# A two-helix minibinder on a TRM112-like protein

## The target and its site

The target is a multifunctional methyltransferase subunit TRM112-like protein from Sternorrhyncha, and the sequence shown may be only one domain of it. TRM112 proteins are small partners that activate several methyltransferases.

Target sequence: MKLFTHNMLSSKSLEGVKVGYPLRIVAKDIQISQSEFNKEFVKNIIAKLNWKVFVNAAIQIGYGKDLSEELIKNYENDEEYLKKVHHLLMEVEIIDGELICPETHRVFPISDGVPNLL

The binder is a 72-residue minibinder whose two helices lie across the site.

Starting binder sequence: QQPPTEELFEAFLDLLEQVKEFKEFLKEALGDESNAKLFREEMRDWELMLEKAYRQYRRELRRRRRRRRRRR

The predicted pose of the binder on its target:
């Protein structure tokens, strides 16, 4: 599971879950894969991303040292910063672990990089 | 551990809706330039999640049907 996926993912149920976001992460196995960097794509993602959720997710999996809690001003023109965000968003993959609902504490397994939310 | 059948189905429909929302987000983030490779790469994880969810939903329906057909 990529942190980009985590940022967009929520849990819901008929049991009156009002806040199924963000899901908490327990990472048991992480792999790094290279993916093509696209500057404009990363810029457009950051504009819509929940930045604080992304930074907190990076912290939860041990990658929080590479980002500040606040999004820097003028990040659009800082290619080194955009490459760092790309790496953390799309190249750091949780292969084995768990997602945990913040409201119900229900545990959703991650196996072979794929979360099971049922 | 498994929720009632109605709740399981609604959880699946919620995931399906999230996949649709992510797809629209991804199209917008790619802008006017179509990057079919990048689109497929980022959609892969979501499609695998949906497939896994559908398989589990189907398995649970079969288990509940078998329990209803039990004889003494």
């Amino acid at each position: 599971m990529k942190l980009f996926t985590h940022n967009m993912l929520s849990s819901k149920s008929l049991e009156g879950v009002k806040v199924g976001y963000p899901l908490r992460i327990v990472a048991k196995d992480i792999q790094i894969s290279q993916s093509e960097f696209n500057k404009e794509f990363v810029k457009n993602i950051i504009a819509k991303l929940n930045w604080k959720v992304f930074v907190n997710a990076a912290i939860q999996i041990g990658y929080g040292k590479d980002l500040s809690e606040e999004l820097i001003k003028n990040y659009e023109n800082d290619e080194e910063y955009l490459k760092k965000v790309h790496h953390l968003l799309m190249e750091v993959e949780i292969i084995d672990g768990e997602l945990i609902c913040p409201e119900t504490h229900r545990v959703f397994p991650i196996s072979d990089g794929v979360p099971n939310l049922l | 551990q498994q929720p009632p059948t109605e709740e399981l189905f609604e959880a699946f429909l919620d995931l399906l809706e999230q996949v649709k929302e992510f797809k629209e987000f991804l199209k917008e983030a790619l802008g006017d330039e179509s990057n079919a490779k990048l689109f497929r790469e980022e959609m892969r994880d979501w499609e695998l999640m949906l497939e896994k969810a559908y398989r589990q939903y189907r398995r649970e329906l079969r288990r509940r049907r078998r329990r209803r057909r039990r004889r003494r």

The site joins three parts of the target: the N-terminal stretch from Met1 to Leu14, a helix carrying Phe41, Ile45 and Lys48, and the C-terminal tail from Ser111 to Leu118. Binder helix 1 crosses all three regions; helix 2 runs from target Asn38 to the tail. Structures and rankings alike come from a prediction model, and no experiment has tested them. Each variant is compared with the parent, the best design so far.

## The Phe41 helix and the Val114 loop

The first variant combines Glu7→Asp + Phe25→Ile + Ala29→Arg, all on helix 1. In the parent, Glu7 lies against target Leu14 and Glu15, Phe25 covers target Phe4, Met8, Ile45 and Lys48, and Ala29 sits on target Phe41. The variant is far inferior by the score, so the parent stays. Ile25 keeps only Lys48, Asp7 loses its contacts, and Arg29 leaves Phe41 for Asn44 and Ile45. Isoleucine, smaller and not aromatic, probably cannot cover what phenylalanine did.

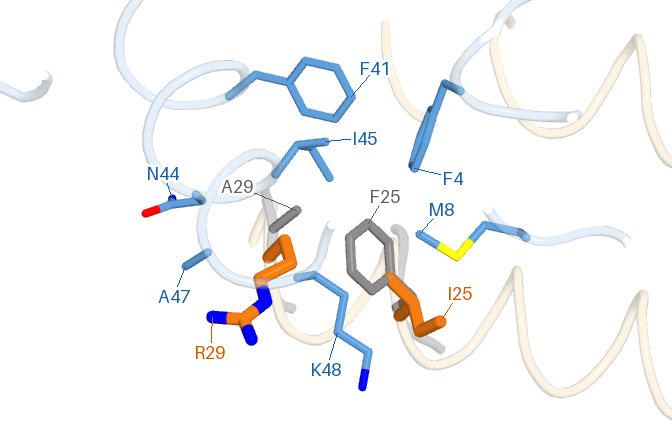
Close-up of Ala29→Arg and Phe25→Ile, with the old side chains gray, the new ones orange and target residues including Phe4, Met8, Phe41 and Ile45 blue. Here and below, any dashes link polar atoms that lie close in one sampled model; some don't hold up in repeat predictions, and the text doesn't count them.

Next comes Asp45→Val + Lys52→His on helix 2. Asp45 lightly touches target Lys2 and Thr5; Lys52 lies along target Val114 and Asn116 and hydrogen-bonds to the backbone of Val114. The modelled interaction gets weaker, and the parent is kept. His52 still meets Val114 but loses the hydrogen bond and Asn116, perhaps because it is shorter than lysine. Val45 only brushes target residues 113 to 115.

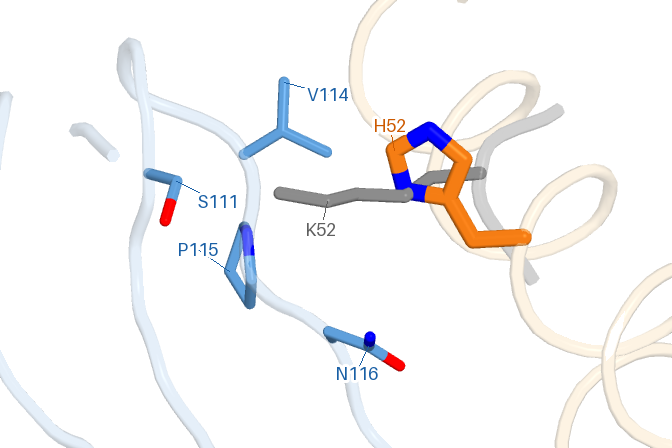
Close-up of Lys52→His beside target Ser111, Val114, Pro115 and Asn116.

Another variant carries Phe22→Met + Leu30→Pro + Asp45→Glu. Phe22 rests on target Phe4 and Met8, Leu30 on target Phe41, and Asp45 near target Lys2 and Thr5. These changes are expected to reduce affinity greatly, and the parent remains. The model finds no reliable placement, so new contacts cannot be read. Proline commonly disrupts helices, which may contribute.

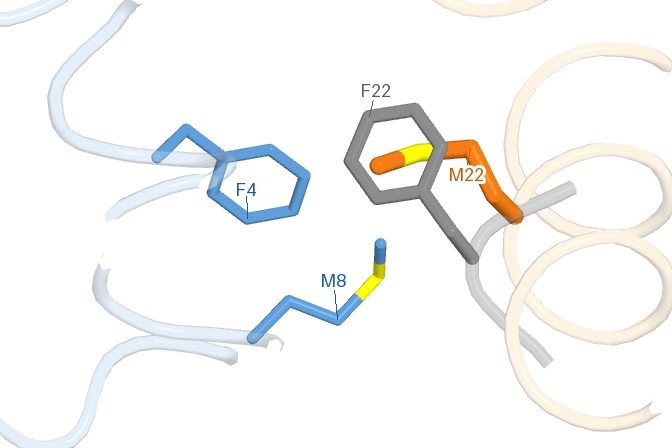
Close-up of Phe22→Met beside target Phe4 and Met8.

## The Ser10 edge and the C-terminal tail

Leu15→Glu + Gln18→Val + Asp45→Glu follows. Leu15 grazes target Leu117, the side chain of Gln18 hydrogen-bonds to the backbone of target Ser10, and Asp45 has its light contact with target Lys2 and Thr5. The modelled interaction becomes much weaker, leaving the parent in place. Again the binder has no dependable position. A charged Glu15 would likely suit greasy Leu117 poorly, but the three changes cannot be separated.

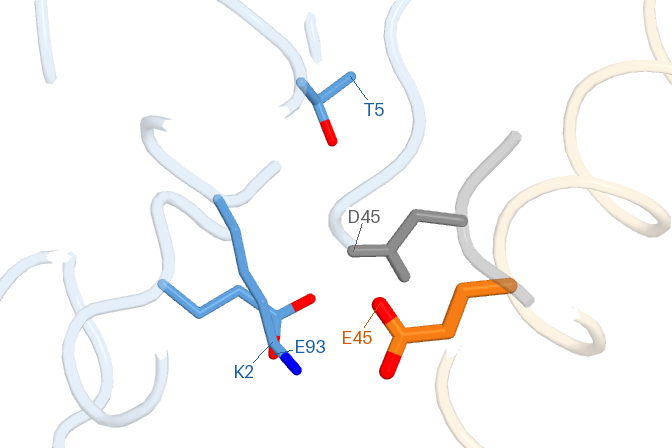
Close-up of Asp45→Glu beside target Lys2, Thr5 and Glu93.

The next variant is Gln2→Phe + Gln18→Val + Leu38→Ile. Gln2 has no lasting contact with the target, Gln18 holds the backbone of target Ser10, and Leu38 lies on target Asn38 and Phe41. By the score it is inferior by a wide margin, and the parent stands. Phe2 finds nothing to touch, Ile38 keeps Phe41 but not Asn38, and Val18 merely brushes Met8. Valine's side chain cannot hydrogen-bond, a likely part of the loss.

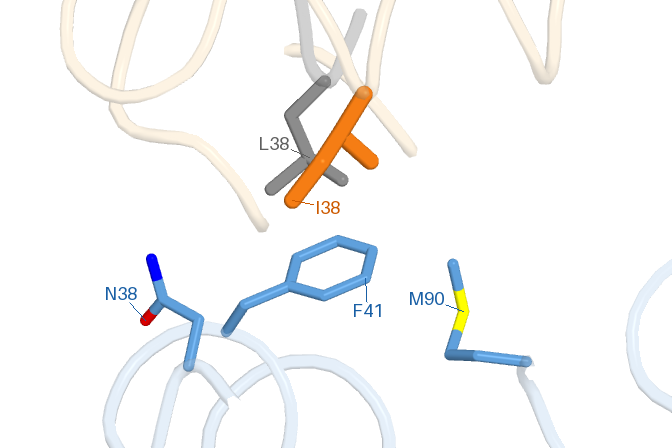
Close-up of Leu38→Ile beside target Asn38, Phe41 and Met90.

Leu8→Gln + Gln56→Tyr alters both helices where they meet the tail. Leu8 sits on target Leu118; Gln56 also covers Leu118, bonding to its backbone and to target Asn116. The variant is expected to bind far more weakly, and the parent is retained. The whole binder settles differently, and neither new residue keeps a lasting target contact. Polar Gln8 is probably a poorer partner for Leu118 than leucine.

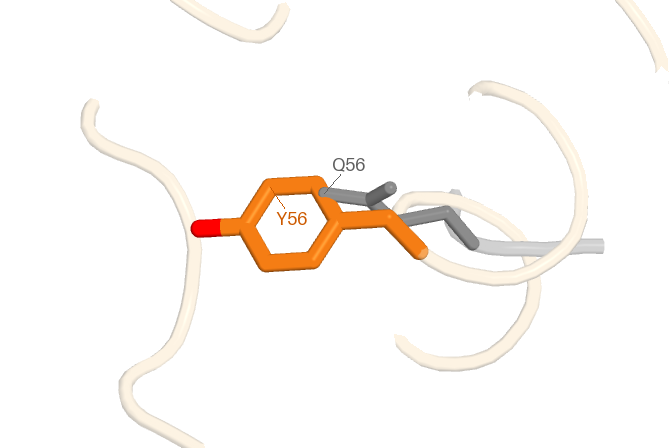
Close-up of Gln56→Tyr, with the old binder laid onto the new pose and no target residue near enough to be drawn.

## Helix 2 over Thr5, Leu9 and Pro115

Glu41→Asp + Met49→Ile changes helix 2 alone. Glu41 only skims target Lys2, while Met49 reaches target Thr5, Leu9 and Pro115. The modelled interaction gets stronger, and both changes pass into a new parent. Ile49 now touches Pro115 alone and Asp41 has no steady contact, but Asp45 forms a salt bridge with Lys2, and Lys52 bonds to the backbone of Ser111. The opposite charges of Asp45 and Lys2 may help; which change matters is unresolved.

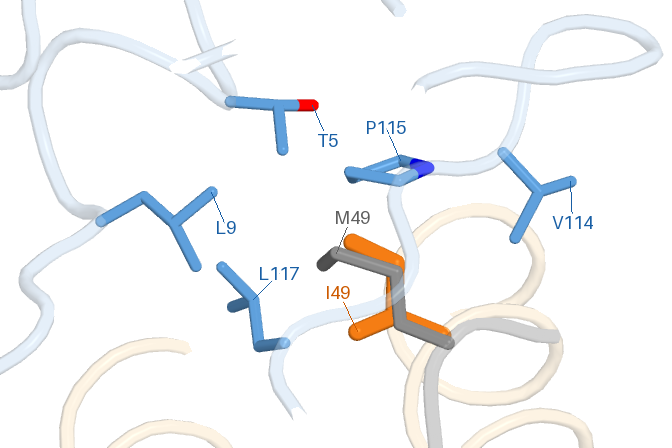
Close-up of Met49→Ile beside target Thr5, Leu9, Val114, Pro115 and Leu117.

On this parent, the next variant is Leu15→Phe + Glu21→Asp + Leu48→Pro. Leu15 grazes target Leu117, Glu21 has no steady target contact, and Leu48 rests on target Val114. The result is far inferior by the score, so the parent holds. Phe15 gains fuller contact with Leu117 and Pro48 keeps Val114, but the binder moves, and Leu8 loses Leu118. Proline's poor fit within a helix is a plausible cause.

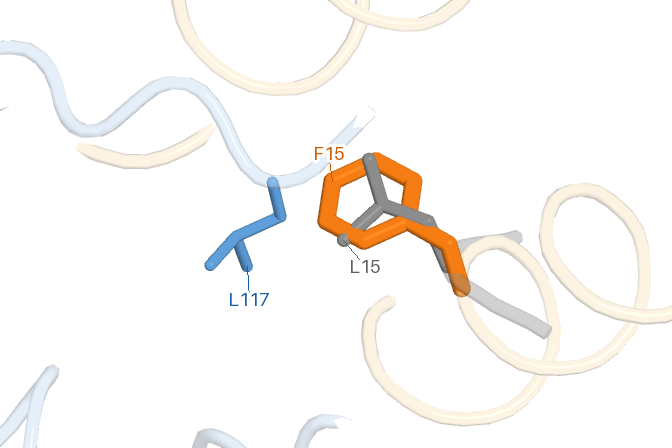
Close-up of Leu15→Phe beside target Leu117.

Leu15→Trp + Phe25→Tyr + Trp46→Met comes next. Leu15 has its slight contact with target Leu117, Phe25 covers target Phe4, Met8, Ile45 and Lys48, and Trp46 lies over target Thr5, Met8 and Leu9. Predicted affinity drops sharply, and the parent is unchanged. No trustworthy placement emerges, so the contacts cannot explain the result. Losing the broad aromatic face of Trp46 is one possible factor.

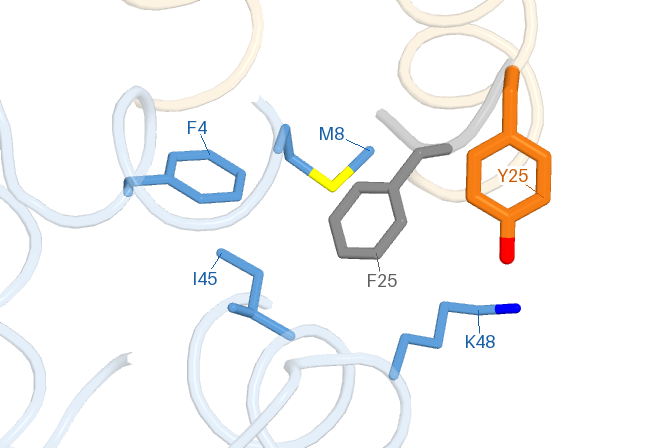
Close-up of Phe25→Tyr, with the variant laid onto the earlier design's pose, beside target Phe4, Met8, Ile45 and Lys48.

## Leu14, Asn38 and the Phe4 patch

Glu10→Ala + Leu38→Met touches both helices. Glu10 lies against target Leu14, and Leu38 against target Asn38 and Phe41. The score barely moves, and the parent is kept. Met38 preserves both contacts, as might be expected of another flexible, greasy side chain; Ala10 now only grazes target Ser13.

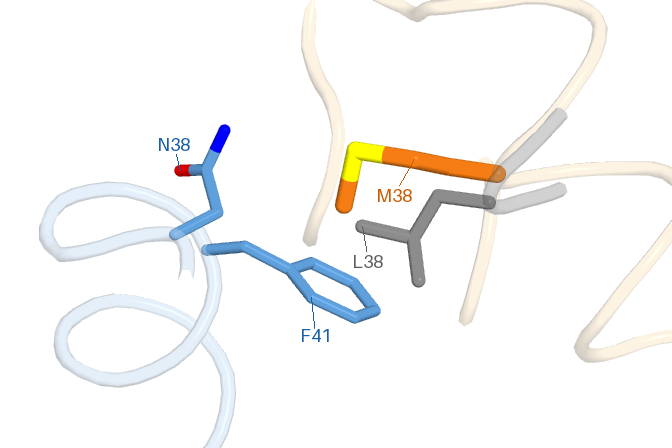
Close-up of Leu38→Met beside target Asn38 and Phe41.

Three helix 1 changes follow: Glu7→Phe + Leu15→Ile + Phe22→Leu. In this parent Glu7 sits against target Glu15, an uneasy pairing of like charges; Leu15 grazes target Leu117, and Phe22 covers target Phe4 and Met8. The modelled interaction is weaker, and the parent stays. Phe7 keeps Glu15 and Ile15 gains fuller contact with Leu117 and Leu118, but Leu22 loses Met8. The smaller, non-aromatic Leu22 may cover the site less well.

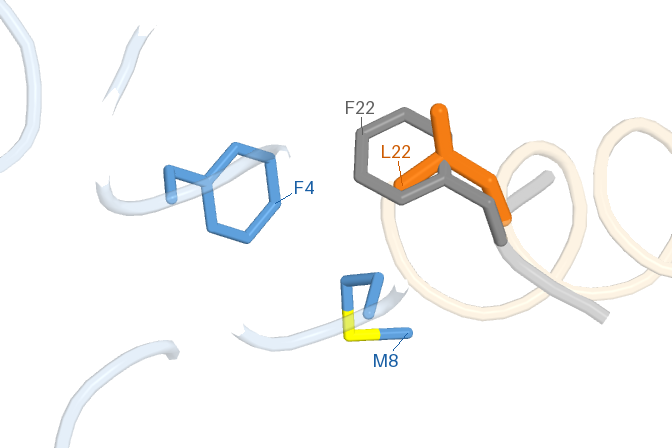
Close-up of Phe22→Leu beside target Phe4 and Met8.

Glu10→Ala returns, now as Glu10→Ala + Glu47→Asp. Glu10 touches target Leu14, while Glu47 has no lasting target contact. Predicted affinity is essentially unchanged, and the parent carries on. Ala10 still meets Leu14 and Asp47 still meets nothing, so the charge at position 10 seems dispensable.

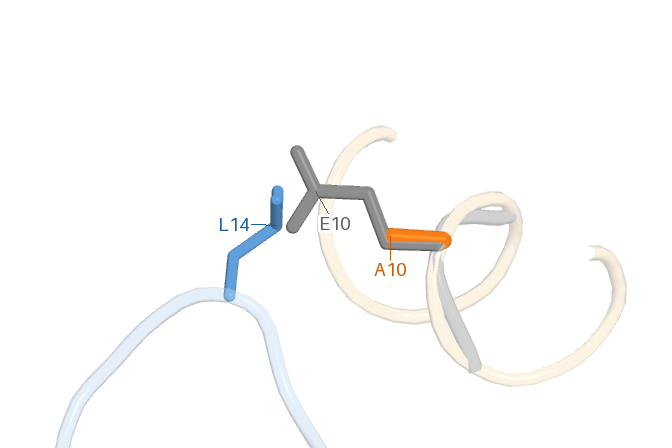
Close-up of Glu10→Ala beside target Leu14.

## Phe41, Ile45 and the Ser10 loop

Leu30→Tyr + Leu48→Trp puts larger aromatic residues on both helices. Leu30 rests on target Phe41 and Leu48 on target Val114. The variant is inferior by the score, and the parent remains. Both new residues keep those contacts, but the neighbouring Ala29 loses Phe41. The added bulk may disturb the fit.

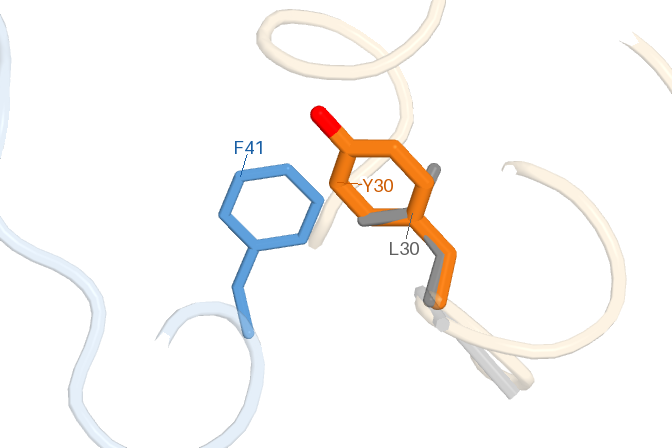
Close-up of Leu30→Tyr beside target Phe41.

Glu10→Trp + Phe25→Tyr + Ile49→Tyr places an aromatic residue at all three positions. Glu10 touches target Leu14, Phe25 covers target Phe4, Met8, Ile45 and Lys48, and Ile49 meets target Pro115. The changes are expected to reduce affinity, so the parent is not replaced. Tyr25 keeps every contact and even bonds to the backbone of Ile45; Tyr49 reaches Thr5, Val114 and Pro115. Yet Trp10 only skims Ser13, and Lys52 loses its hydrogen bonds to Ser111 and Val114. Bulky Tyr49 may crowd that region.

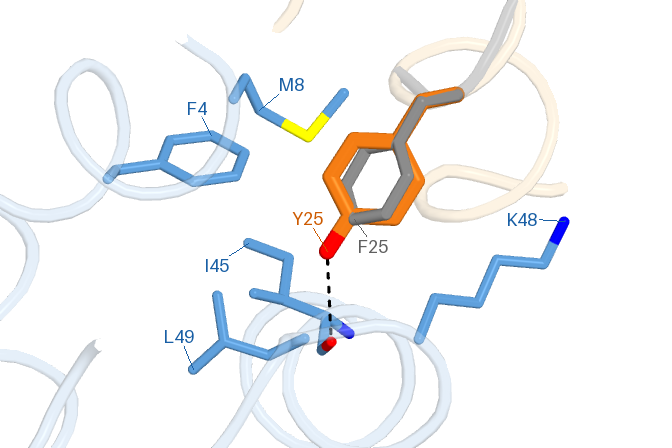
Close-up of Phe25→Tyr beside target Phe4, Met8, Ile45, Lys48 and Leu49.

The next variant is Phe12→Tyr + Asp14→Glu + Gln18→Thr. Phe12 sits on target Leu118, Asp14 on target Lys12, and Gln18 bonds to the backbone of target Ser10. The modelled interaction gets weaker, and the parent is retained. Tyr12 holds Leu118, but Glu14 moves to Ser13 and Thr18 just brushes Met8. Threonine is polar, but probably too short to replace glutamine's hydrogen bond.

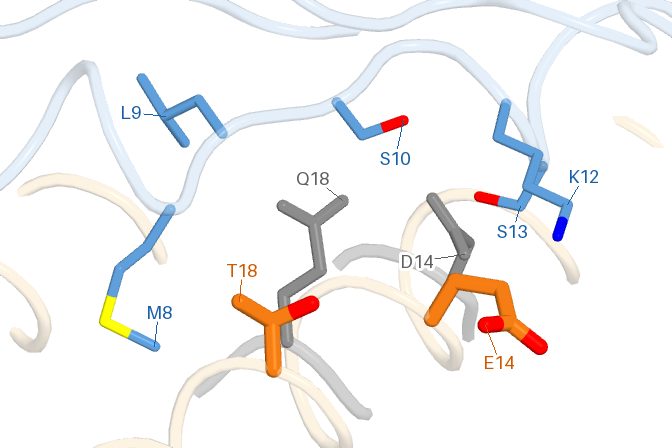
Close-up of Gln18→Thr and Asp14→Glu beside target Met8, Leu9, Ser10, Lys12 and Ser13.

## Lys2, Leu14 and Asn38

Phe9→Arg + Leu16→Val + Glu42→Asn mixes two positions without steady target contact, 9 and 16, with one at the interface. Glu42 forms a salt bridge with target Lys2 and lies on target Phe4. The variant is superior by the score, and all three changes join the parent. Asn42 gives up the salt bridge but touches both Phe4 and Phe41, while Asp45 trades its own salt bridge with Lys2 for a hydrogen bond to that residue's backbone. Neutral Asn42 may sit more easily beside these aromatics, though the gain cannot be assigned to any one change.

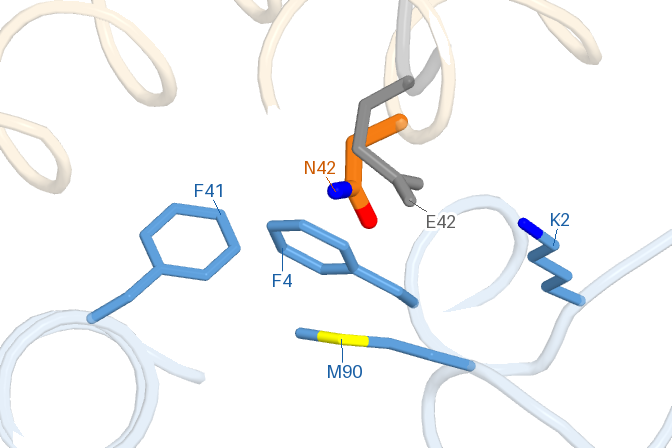
Close-up of Glu42→Asn beside target Lys2, Phe4, Phe41 and Met90.

With that parent, Glu7→Gln + Ala11→Val is tried. Glu7 lies on target Leu14, and Ala11 grazes target Lys12 and Leu118. Predicted affinity stays about level, and the parent is kept. The larger Val11 makes fuller contact with both neighbours, but Phe12 loses Leu118 and Lys52 its bond to Ser111; these shifts may offset one another.

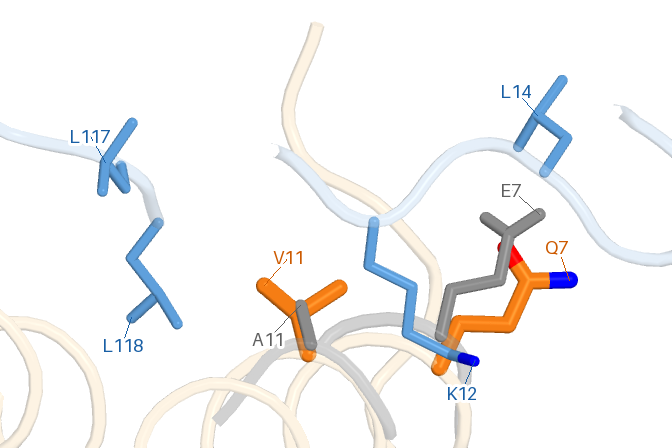
Close-up of Ala11→Val and Glu7→Gln beside target Lys12, Leu14, Leu117 and Leu118.

Leu38→Met + Arg58→Gln pairs a contact residue with one that has no lasting target contact. Leu38 covers target Asn38 and Phe41. The score shows no real difference, and the parent stays. Met38 holds both contacts and Gln58 makes none, consistent with one greasy side chain standing in for another.

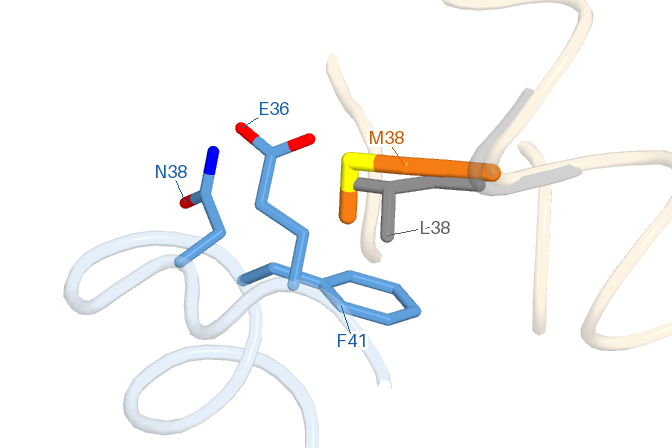
Close-up of Leu38→Met beside target Glu36, Asn38 and Phe41.

Glu28→Asp + Leu30→Met + Leu38→Met is compared with the same parent. Glu28 forms a salt bridge with target Lys48, Leu30 sits on target Phe41, and Leu38 on target Asn38 and Phe41. The modelled interaction is practically unchanged, and the parent is not replaced. Both methionines keep their contacts, while Asp28, one carbon shorter, only grazes Lys48.

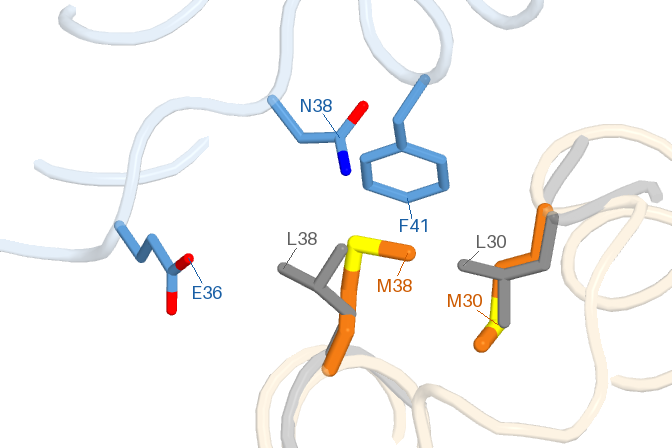
Close-up of Leu38→Met and Leu30→Met beside target Glu36, Asn38 and Phe41.

## The final design

The best design is therefore the parent carrying Phe9→Arg, Leu16→Val, Glu41→Asp, Glu42→Asn and Met49→Ile. It is far superior to the starting design by the score, and the model is confident of its interface.

Final binder sequence: QQPPTEELREAFLDLVEQVKEFKEFLKEALGDESNAKLFRDNMRDWELILEKAYRQYRRELRRRRRRRRRRR

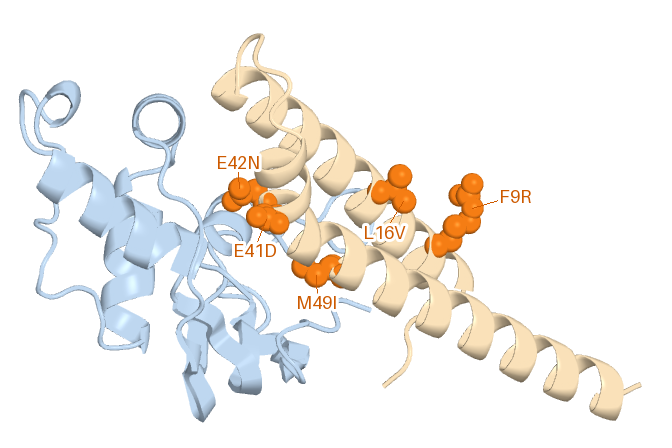
The whole final complex, with the target pale blue, the binder pale orange and the side chains that differ from the start shown as orange spheres.

## What this target asks of a binder

The predictions favor a greasy core with a few well-placed polar contacts. Because every variant combines changes, these lessons remain tentative.

On helix 1, keep Phe22 and Phe25 over target Phe4 and Met8: each replacement tried there belongs to a weaker variant, even Tyr25 with its contacts intact. Position 30 wants a flexible greasy residue against target Phe41; leucine and methionine serve, while proline and tyrosine appear only in losing combinations. Leu38 on helix 2 likewise tolerates methionine.

Gln18 deserves protection, since valine and threonine both lose its bond to the Ser10 backbone in weaker variants. On helix 2, Trp46 over target Thr5, Met8 and Leu9, Leu48 on target Val114 and Lys52 at the tail are best left alone. Asp45 suits the Lys2 corner, and isoleucine at 49 and asparagine at 42 sit in improved designs.

Charge matters less at some edges: Glu10→Ala and Glu28→Asp occur in variants that hold level. Avoid prolines within the helices, a polar replacement for Leu8 against target Leu118, and extra bulk where the fit is already close.